# Reading an acidic surface: a helical binder on an ANP32-family protein

A lone phenylalanine sits in a loop crowded with aspartates and glutamates. It gives a binder something greasy to hold in a place that otherwise calls for positive charge. The target is a member of the acidic leucine-rich nuclear phosphoprotein 32 family.

Target: MDMKKRIGLELRNRSPAEVAELVVDNSRSVDGEVEGLTDEFSELEFLSMINVGLSSLVKMPSLPKLCRLELSDNNLSGSLETLSEKCPNLTYLNLSGNKIRELSNVEALQSLKGLQSLDLFNCEITSLEDYRDSVFELLPQVTYLDGFDQEDNEAPDSEAGDDGAC

The binder is a 78-residue helical miniprotein.

Starting design: QKHFIYVIKEIYREELSKLNEKEREKLLKHKAAQEEYFRKIFKNLKGFSPESKDKLYKYFLYYAKRLLKRIVRYIKKQ

A model of the two together, with the target as the first chain:
């Protein structure tokens, strides 16, 4: 199903401004861009776009209350600076299963000062020597990488993906 | 491999207990595809898992639980 159509169905009879959570996983982006989201989603706190064929975030609207973003199993490698501009209050970001190959690809996330949890599992970057320490050094605001802190303690449920809260 | 299968069975038992009969049928209809994805998770963790099998198991449990909870949430929204 087309992503734009799927968003319309998930709204039911609500306006975009009434929606705090939106899950459009396994829909399809026609050209690899975000489609069907507008600045009208002003109360959105949780967005999940897993396996939708995204290759770019450039068309992401301004989502000032968005704190948890699921982007797993897409084709993202760049345009992460868009998140700092459009989703400045992110605390949880899941990029697992994307095309993130090296530290420079996630350097833009430094500007997300509230980012506490980051997931890069199943990305090529995890094959880097000293991967975990390098990411924690690059992004000192991040407490949990791939579900675990630097001492290998599991993130609490309040910080887990679908189960976490803003 | 036996530890892997045991962990999968425990996670399924927990999530199935939260579902009614129709929801359980929906979850189990695609169990083979889910198990293939669990094996992919495990394979990828072995590629980056550093120090011990205990860490590998801990990370695998974390990601397997998250996958299954996401599927259950999707089923419940239908």

No one has made or tested any of these binders; their structures and their binding effects are computed predictions.

That phenylalanine is the target's Phe148, with Asp146, Asp152 and Glu154 nearby. The binder covers it mainly with helix 3, while helix 2 reaches the target's Phe121. Each design below changes the parent sequence, which is the starting design until a better-ranked one replaces it.

## The acidic loop and the strand face

What happens if three helix 3 residues change together, Y62D, K65D and R66E? The design is predicted to bind much more weakly, and the parent sequence stays. In the parent, the binder's Tyr62 packs on the target's Gly147, Phe148 and Glu154, and Arg66 forms salt bridges with Glu70 and Asp119. The model finds no reliable position for the replacements. The likely reason is repulsion, since all three bring negative charge to an acidic surface.

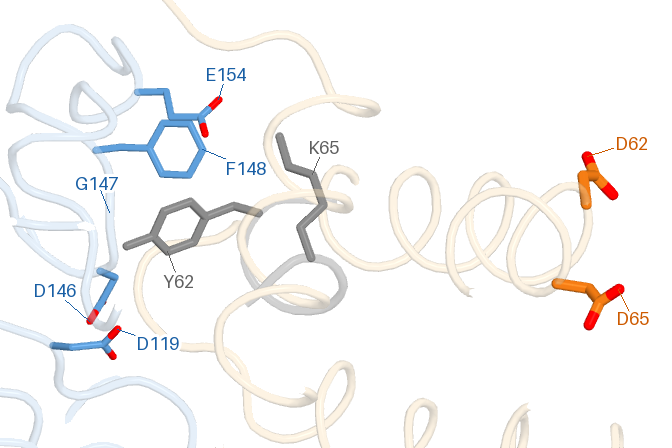
Y62D and K65D laid onto the parent pose, with old side chains gray, new ones orange and target residues, including Phe148 and Glu154, blue. Each close-up shows one of several predicted models, with close polar atoms joined by dashes; a bond that most other predictions lack is treated as absent in the text.

Can gentler swaps, K58R, Y62F and R66I, work on the same helix? This design also ranks far worse, so the parent sequence is unchanged. Lys58 had packed on the target's Phe148 and bonded to the backbone of Asp152. None of the new side chains is placed with confidence. Ile66 probably matters, because an uncharged side chain cannot replace arginine's salt bridges, but the trio was tested only as a set.

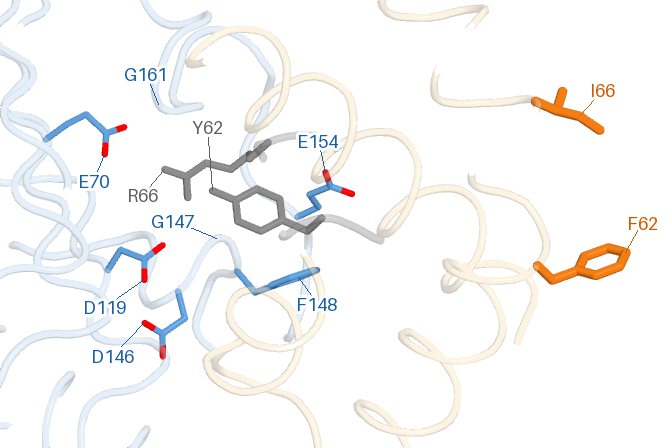
Y62F and R66I laid onto the parent pose, near the target's Glu70, Asp119 and Phe148.

What if helix 2 changes as well, with L45K joining K58Y and Y59F? By the model, this is a poorer predicted binder, and the parent sequence is kept. The binder's Leu45 packs on the target's Phe121, while Tyr59 packs on Phe148 and hydrogen-bonds to Asp152. The new contacts can't be read with any certainty. One plausible cost is Lys45, which puts a charge where a nonpolar side chain met an aromatic ring.

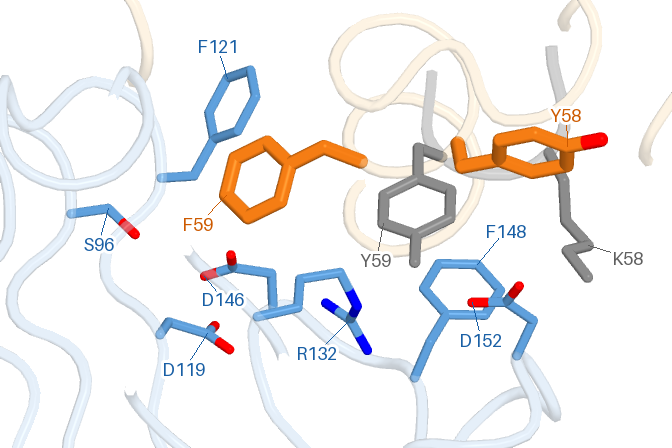
K58Y and Y59F beside the target's Phe121, Phe148 and Asp152.

Would L45N, K65W and R66H suit the site? The design is much less likely to bind, by the model, and the parent sequence holds. Lys65 had only a loose approach to the target's Glu154, so Trp65 replaces little. Arg66 had much more to lose: two salt bridges and a hydrogen bond to Tyr92. Histidine is smaller and often uncharged, which may make it a weaker partner for acids, though no dependable pose shows this.

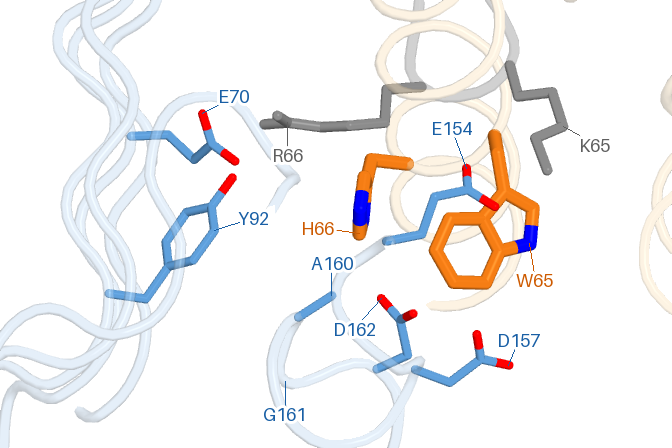
K65W and R66H among target residues that include Glu70, Glu154 and Asp162.

## The far end of helix 3

How much do the polar residues further along matter, if Y63V, K69A and R73M are made together? This design ranks worse, and the parent sequence remains. In the parent, the binder's Tyr63 hydrogen-bonds to the target's Asp119, and Lys69 and Arg73 both form salt bridges with Asp163. The model can't settle where the new side chains go. None of them can make those polar contacts, which probably contributes.

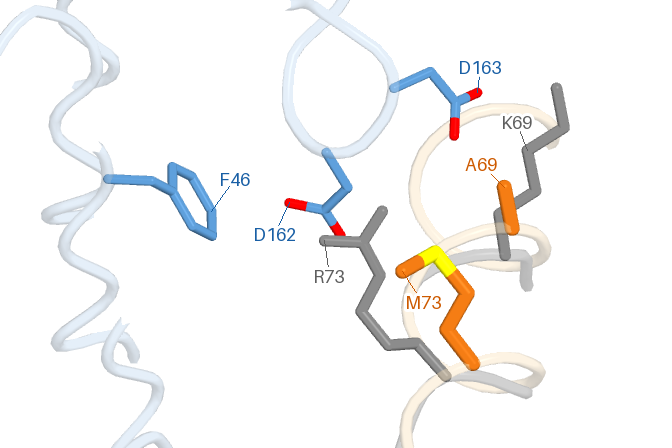
K69A and R73M laid onto the parent pose, near the target's Phe46, Asp162 and Asp163.

What do N44L on helix 2 and Y74A and K77H on helix 3 do together? The design is predicted to bind far more tightly, and it becomes the parent sequence. Leu44 still packs on the target's Phe121 and Asn122, though the old hydrogen bond to Asn122 is gone. Ala74 makes only slight contact, while His77 now packs on Val23. Elsewhere, the binder's Lys58 gains a salt bridge with Asp152, and Tyr59 gains packing on Phe121 and a hydrogen bond to Arg132. Leucine's nonpolar fit against Phe121 may help, but the three mutations share the credit.

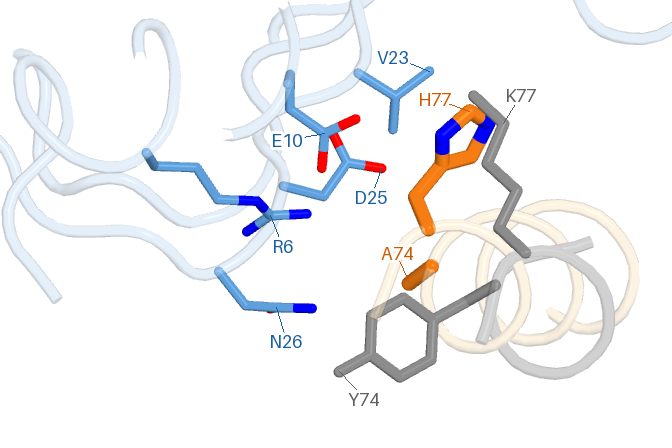
Y74A and K77H near the target's Arg6, Glu10, Val23 and Asp25.

## Around Phe121 and Phe148

Can the neighbors K58R, Y59F and F60M change at once? The answer is a far worse rank, with the parent sequence kept. The binder's Tyr59 packs on the target's Phe121, Arg132 and Phe148, while Phe60 only grazes Phe121. The new arrangement is too uncertain to interpret. Phe59 keeps the aromatic ring but lacks the hydroxyl, so losing the Arg132 hydrogen bond is a reasonable suspect.

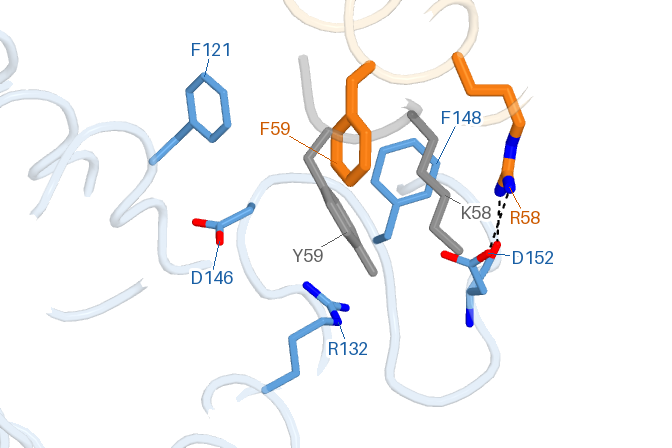
K58R and Y59F beside the target's Phe121, Arg132 and Phe148.

What if position 59 becomes positive, with Y59R alongside K58R and R70Q? This is a poorer predicted binder, and the parent sequence stays. Here the contacts are visible. Arg58 keeps the packing and the Asp152 salt bridge, and Gln70 keeps its packing on Ile50 but loses a salt bridge with Asp73. Arg59 gains a salt bridge with Asp152, yet it sits close to the target's Arg132. That meeting of like charges may outweigh the gain.

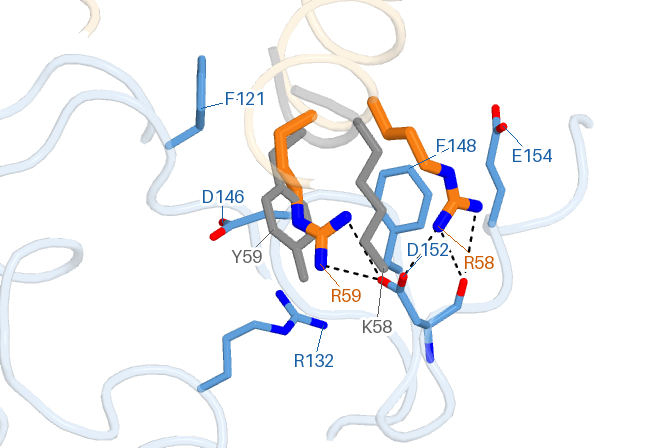
K58R and Y59R near the target's Arg132, Phe148 and Asp152.

## The outer faces and the Arg66 site

Do residues that don't touch the target matter, as in S17K, D54E and L56Q? The design ranks better and becomes the parent sequence. Neither the old nor the new side chains hold any steady contact with the target, so the contacts don't explain the gain.

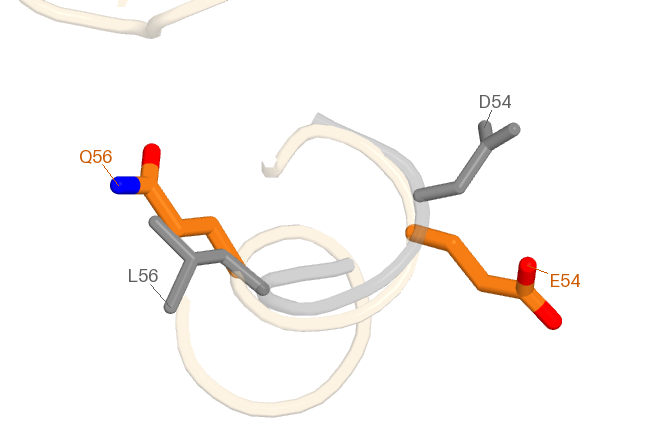
D54E and L56Q, with no target residue close enough to be drawn.

What happens when Q1S, Y59F and R66Q are combined? The design is predicted to bind much more weakly, leaving the parent sequence in place. Position 1 has no steady contact either way. Phe59 keeps all of Tyr59's packing but loses the hydrogen bond to the target's Arg132. Gln66 loses everything Arg66 had in this parent: a salt bridge with Asp162, a bond to the backbone of Ala160, and packing on both. The loss of charge at 66 is a likely contributor.

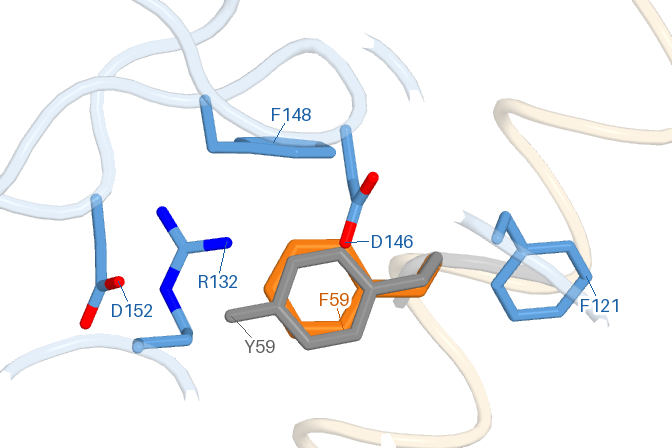
Y59F beside the target's Phe121, Arg132 and Phe148.

Does H3A, R13E and K55R, another set on the outside, shift the prediction? Hardly: it ranks about level with the parent sequence, which is kept. None of the three positions has a steady target contact before or after. A hydrogen bond from the binder's Arg70 to the target's Ser96 disappears, apparently at little cost.

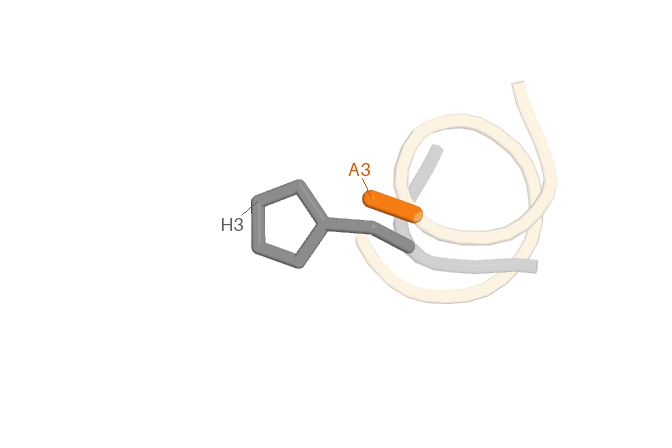
H3A, with no target residue close enough to be drawn.

Can K40R and K58R, which both preserve charge, accompany R66Q? The design ranks far worse, and the parent sequence stands. Arg40 keeps its salt bridge with the target's Asp73, and Arg58 keeps its own with Asp152. Gln66 still packs on Ala160 but loses the Asp162 salt bridge and the backbone bond. Since the other two hold their contacts, the uncharged residue at 66 is the likeliest cause, though not an isolated one.

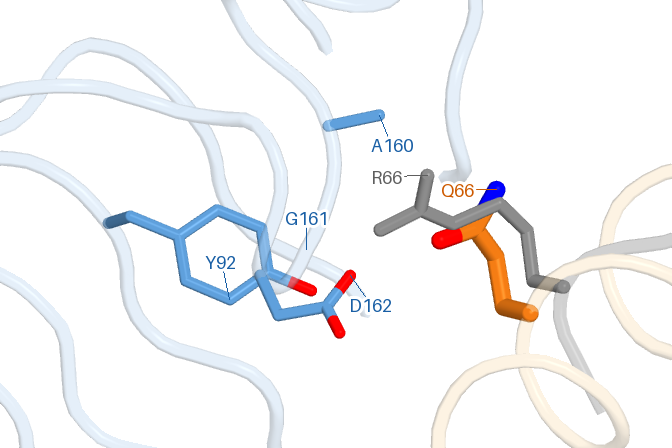
R66Q near the target's Tyr92, Ala160 and Asp162.

## The aromatic ridge of helix 3

Is a positive charge at 66 enough, if R66K comes with K58E and Y62H? By the model, this trio is much less likely to bind, and the parent sequence is retained. Glu58 would face the target's Asp152 where a lysine had formed a salt bridge, so repulsion is a fair inference. Lys66 keeps the charge, but no trustworthy pose shows whether it can stand in for arginine.

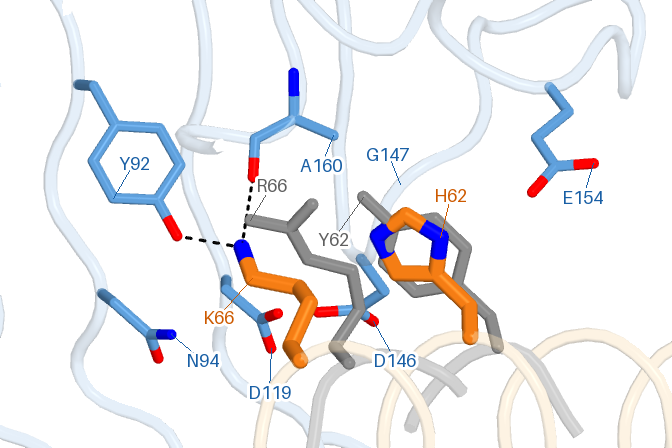
Y62H and R66K near the target's Tyr92, Asp119 and Glu154.

What if the ridge is rebuilt with Y59V, F60H and Y62P? The design is a far poorer predicted binder, so the parent sequence carries on. The three old residues pack on the target's Phe121 and Phe148, among others, and the model offers no firm replacement for those contacts. Proline tends to break helices, so Pro62 may disturb helix 3 itself.

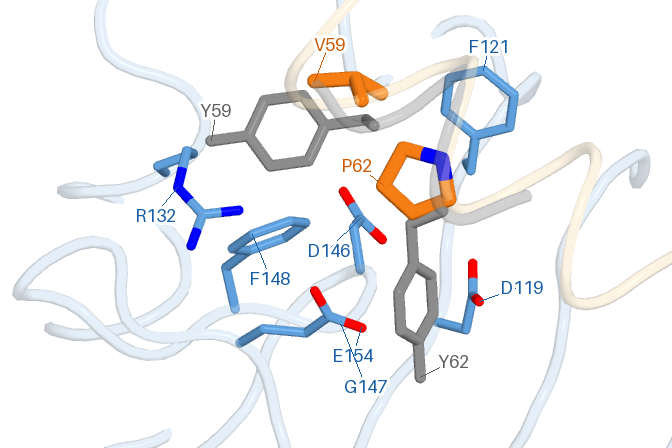
Y59V and Y62P laid onto the parent pose, near the target's Phe121, Arg132 and Phe148.

## The two ends of the contact surface

How do K29A, L44K and H77R fare together? This design is predicted to bind more weakly, and the parent sequence remains. Position 29 has no steady contact. Lys44 gains a hydrogen bond to the target's Asn122 but loses the packing on Phe121, and Arg77 loses His77's hydrogen bonds to Glu10 and Glu21. The whole pose shifts, breaking the binder's Lys40 and Lys58 salt bridges. Charge against the Phe121 ring may be part of the problem.

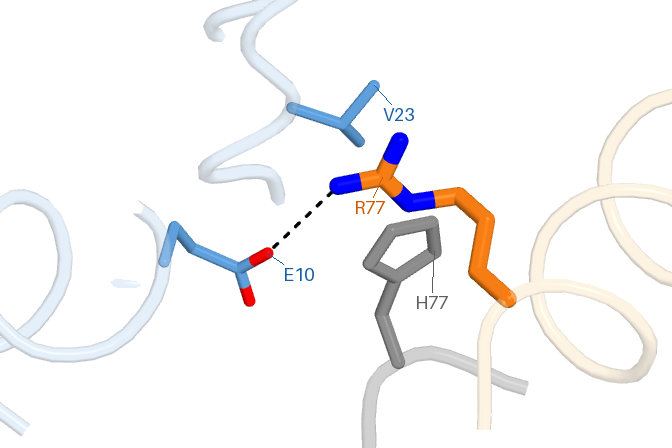
H77R near the target's Glu10 and Val23, with the old binder laid onto the new pose.

Can the surface be trimmed with Y37F, F60M and R70A? The design ranks better and becomes the parent sequence. Position 37 has no steady contact, and Met60 packs on the target's Phe121 as Phe60 did. Ala70 gives up packing on Ile50 and hydrogen bonds to Ser72 and Ser96. Meanwhile, the binder's Tyr63 gains a hydrogen bond to Asp73 and packs on Ser96. The smaller alanine may leave room for this, but the mutations were not separated.

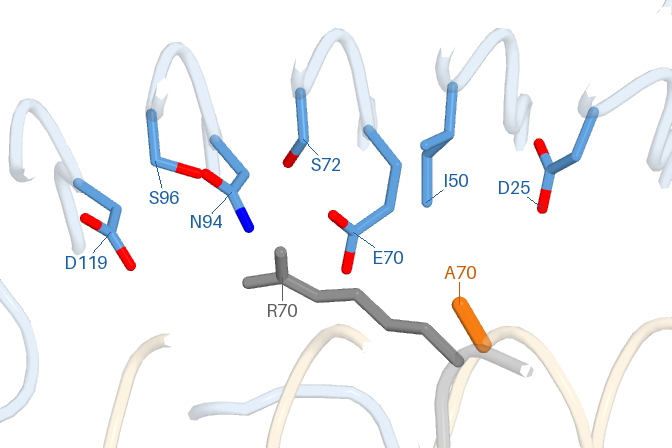
R70A near the target's Ile50, Ser72 and Ser96.

That last design is the best overall, and it ranks far better than the starting design.

Final design: QKHFIYVIKEIYREELKKLNEKEREKLLKHKAAQEEFFRKIFKLLKGFSPESKEKQYKYMLYYAKRLLKAIVRAIKHQ

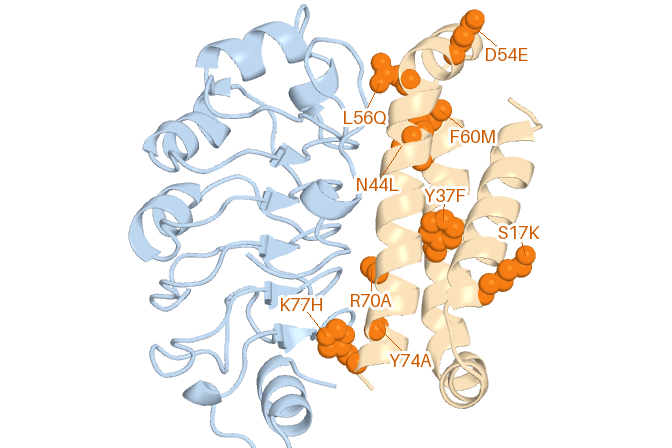
The whole final complex, with the target pale blue, the binder pale orange, and side chains that differ from the start shown as orange spheres.

## What this target wants from a binder

The predictions favor a helix 3 that pairs positive charge with aromatic rings. Arg66 is the clearest case: every design that replaces it ranks far worse, although always with other changes. Lys58, facing Asp152, should stay positive. Arginine keeps that contact, but appears only in losing sets. Lys69 and Arg73 also meet acids in the final model.

Tyr59 appears to need both its ring and its hydroxyl, and Tyr62 suits the Phe148 loop; no replacement at either appears in a winning set. Near Phe121, the predictions favor nonpolar Leu44, and Met60 is tolerated. Position 70 can be small.

What to avoid is acid on helix 3 where it faces the acidic loop, proline within that helix, and positive charge beside the target's Arg132. Most mutations were tested in groups, so these are leanings, not proofs.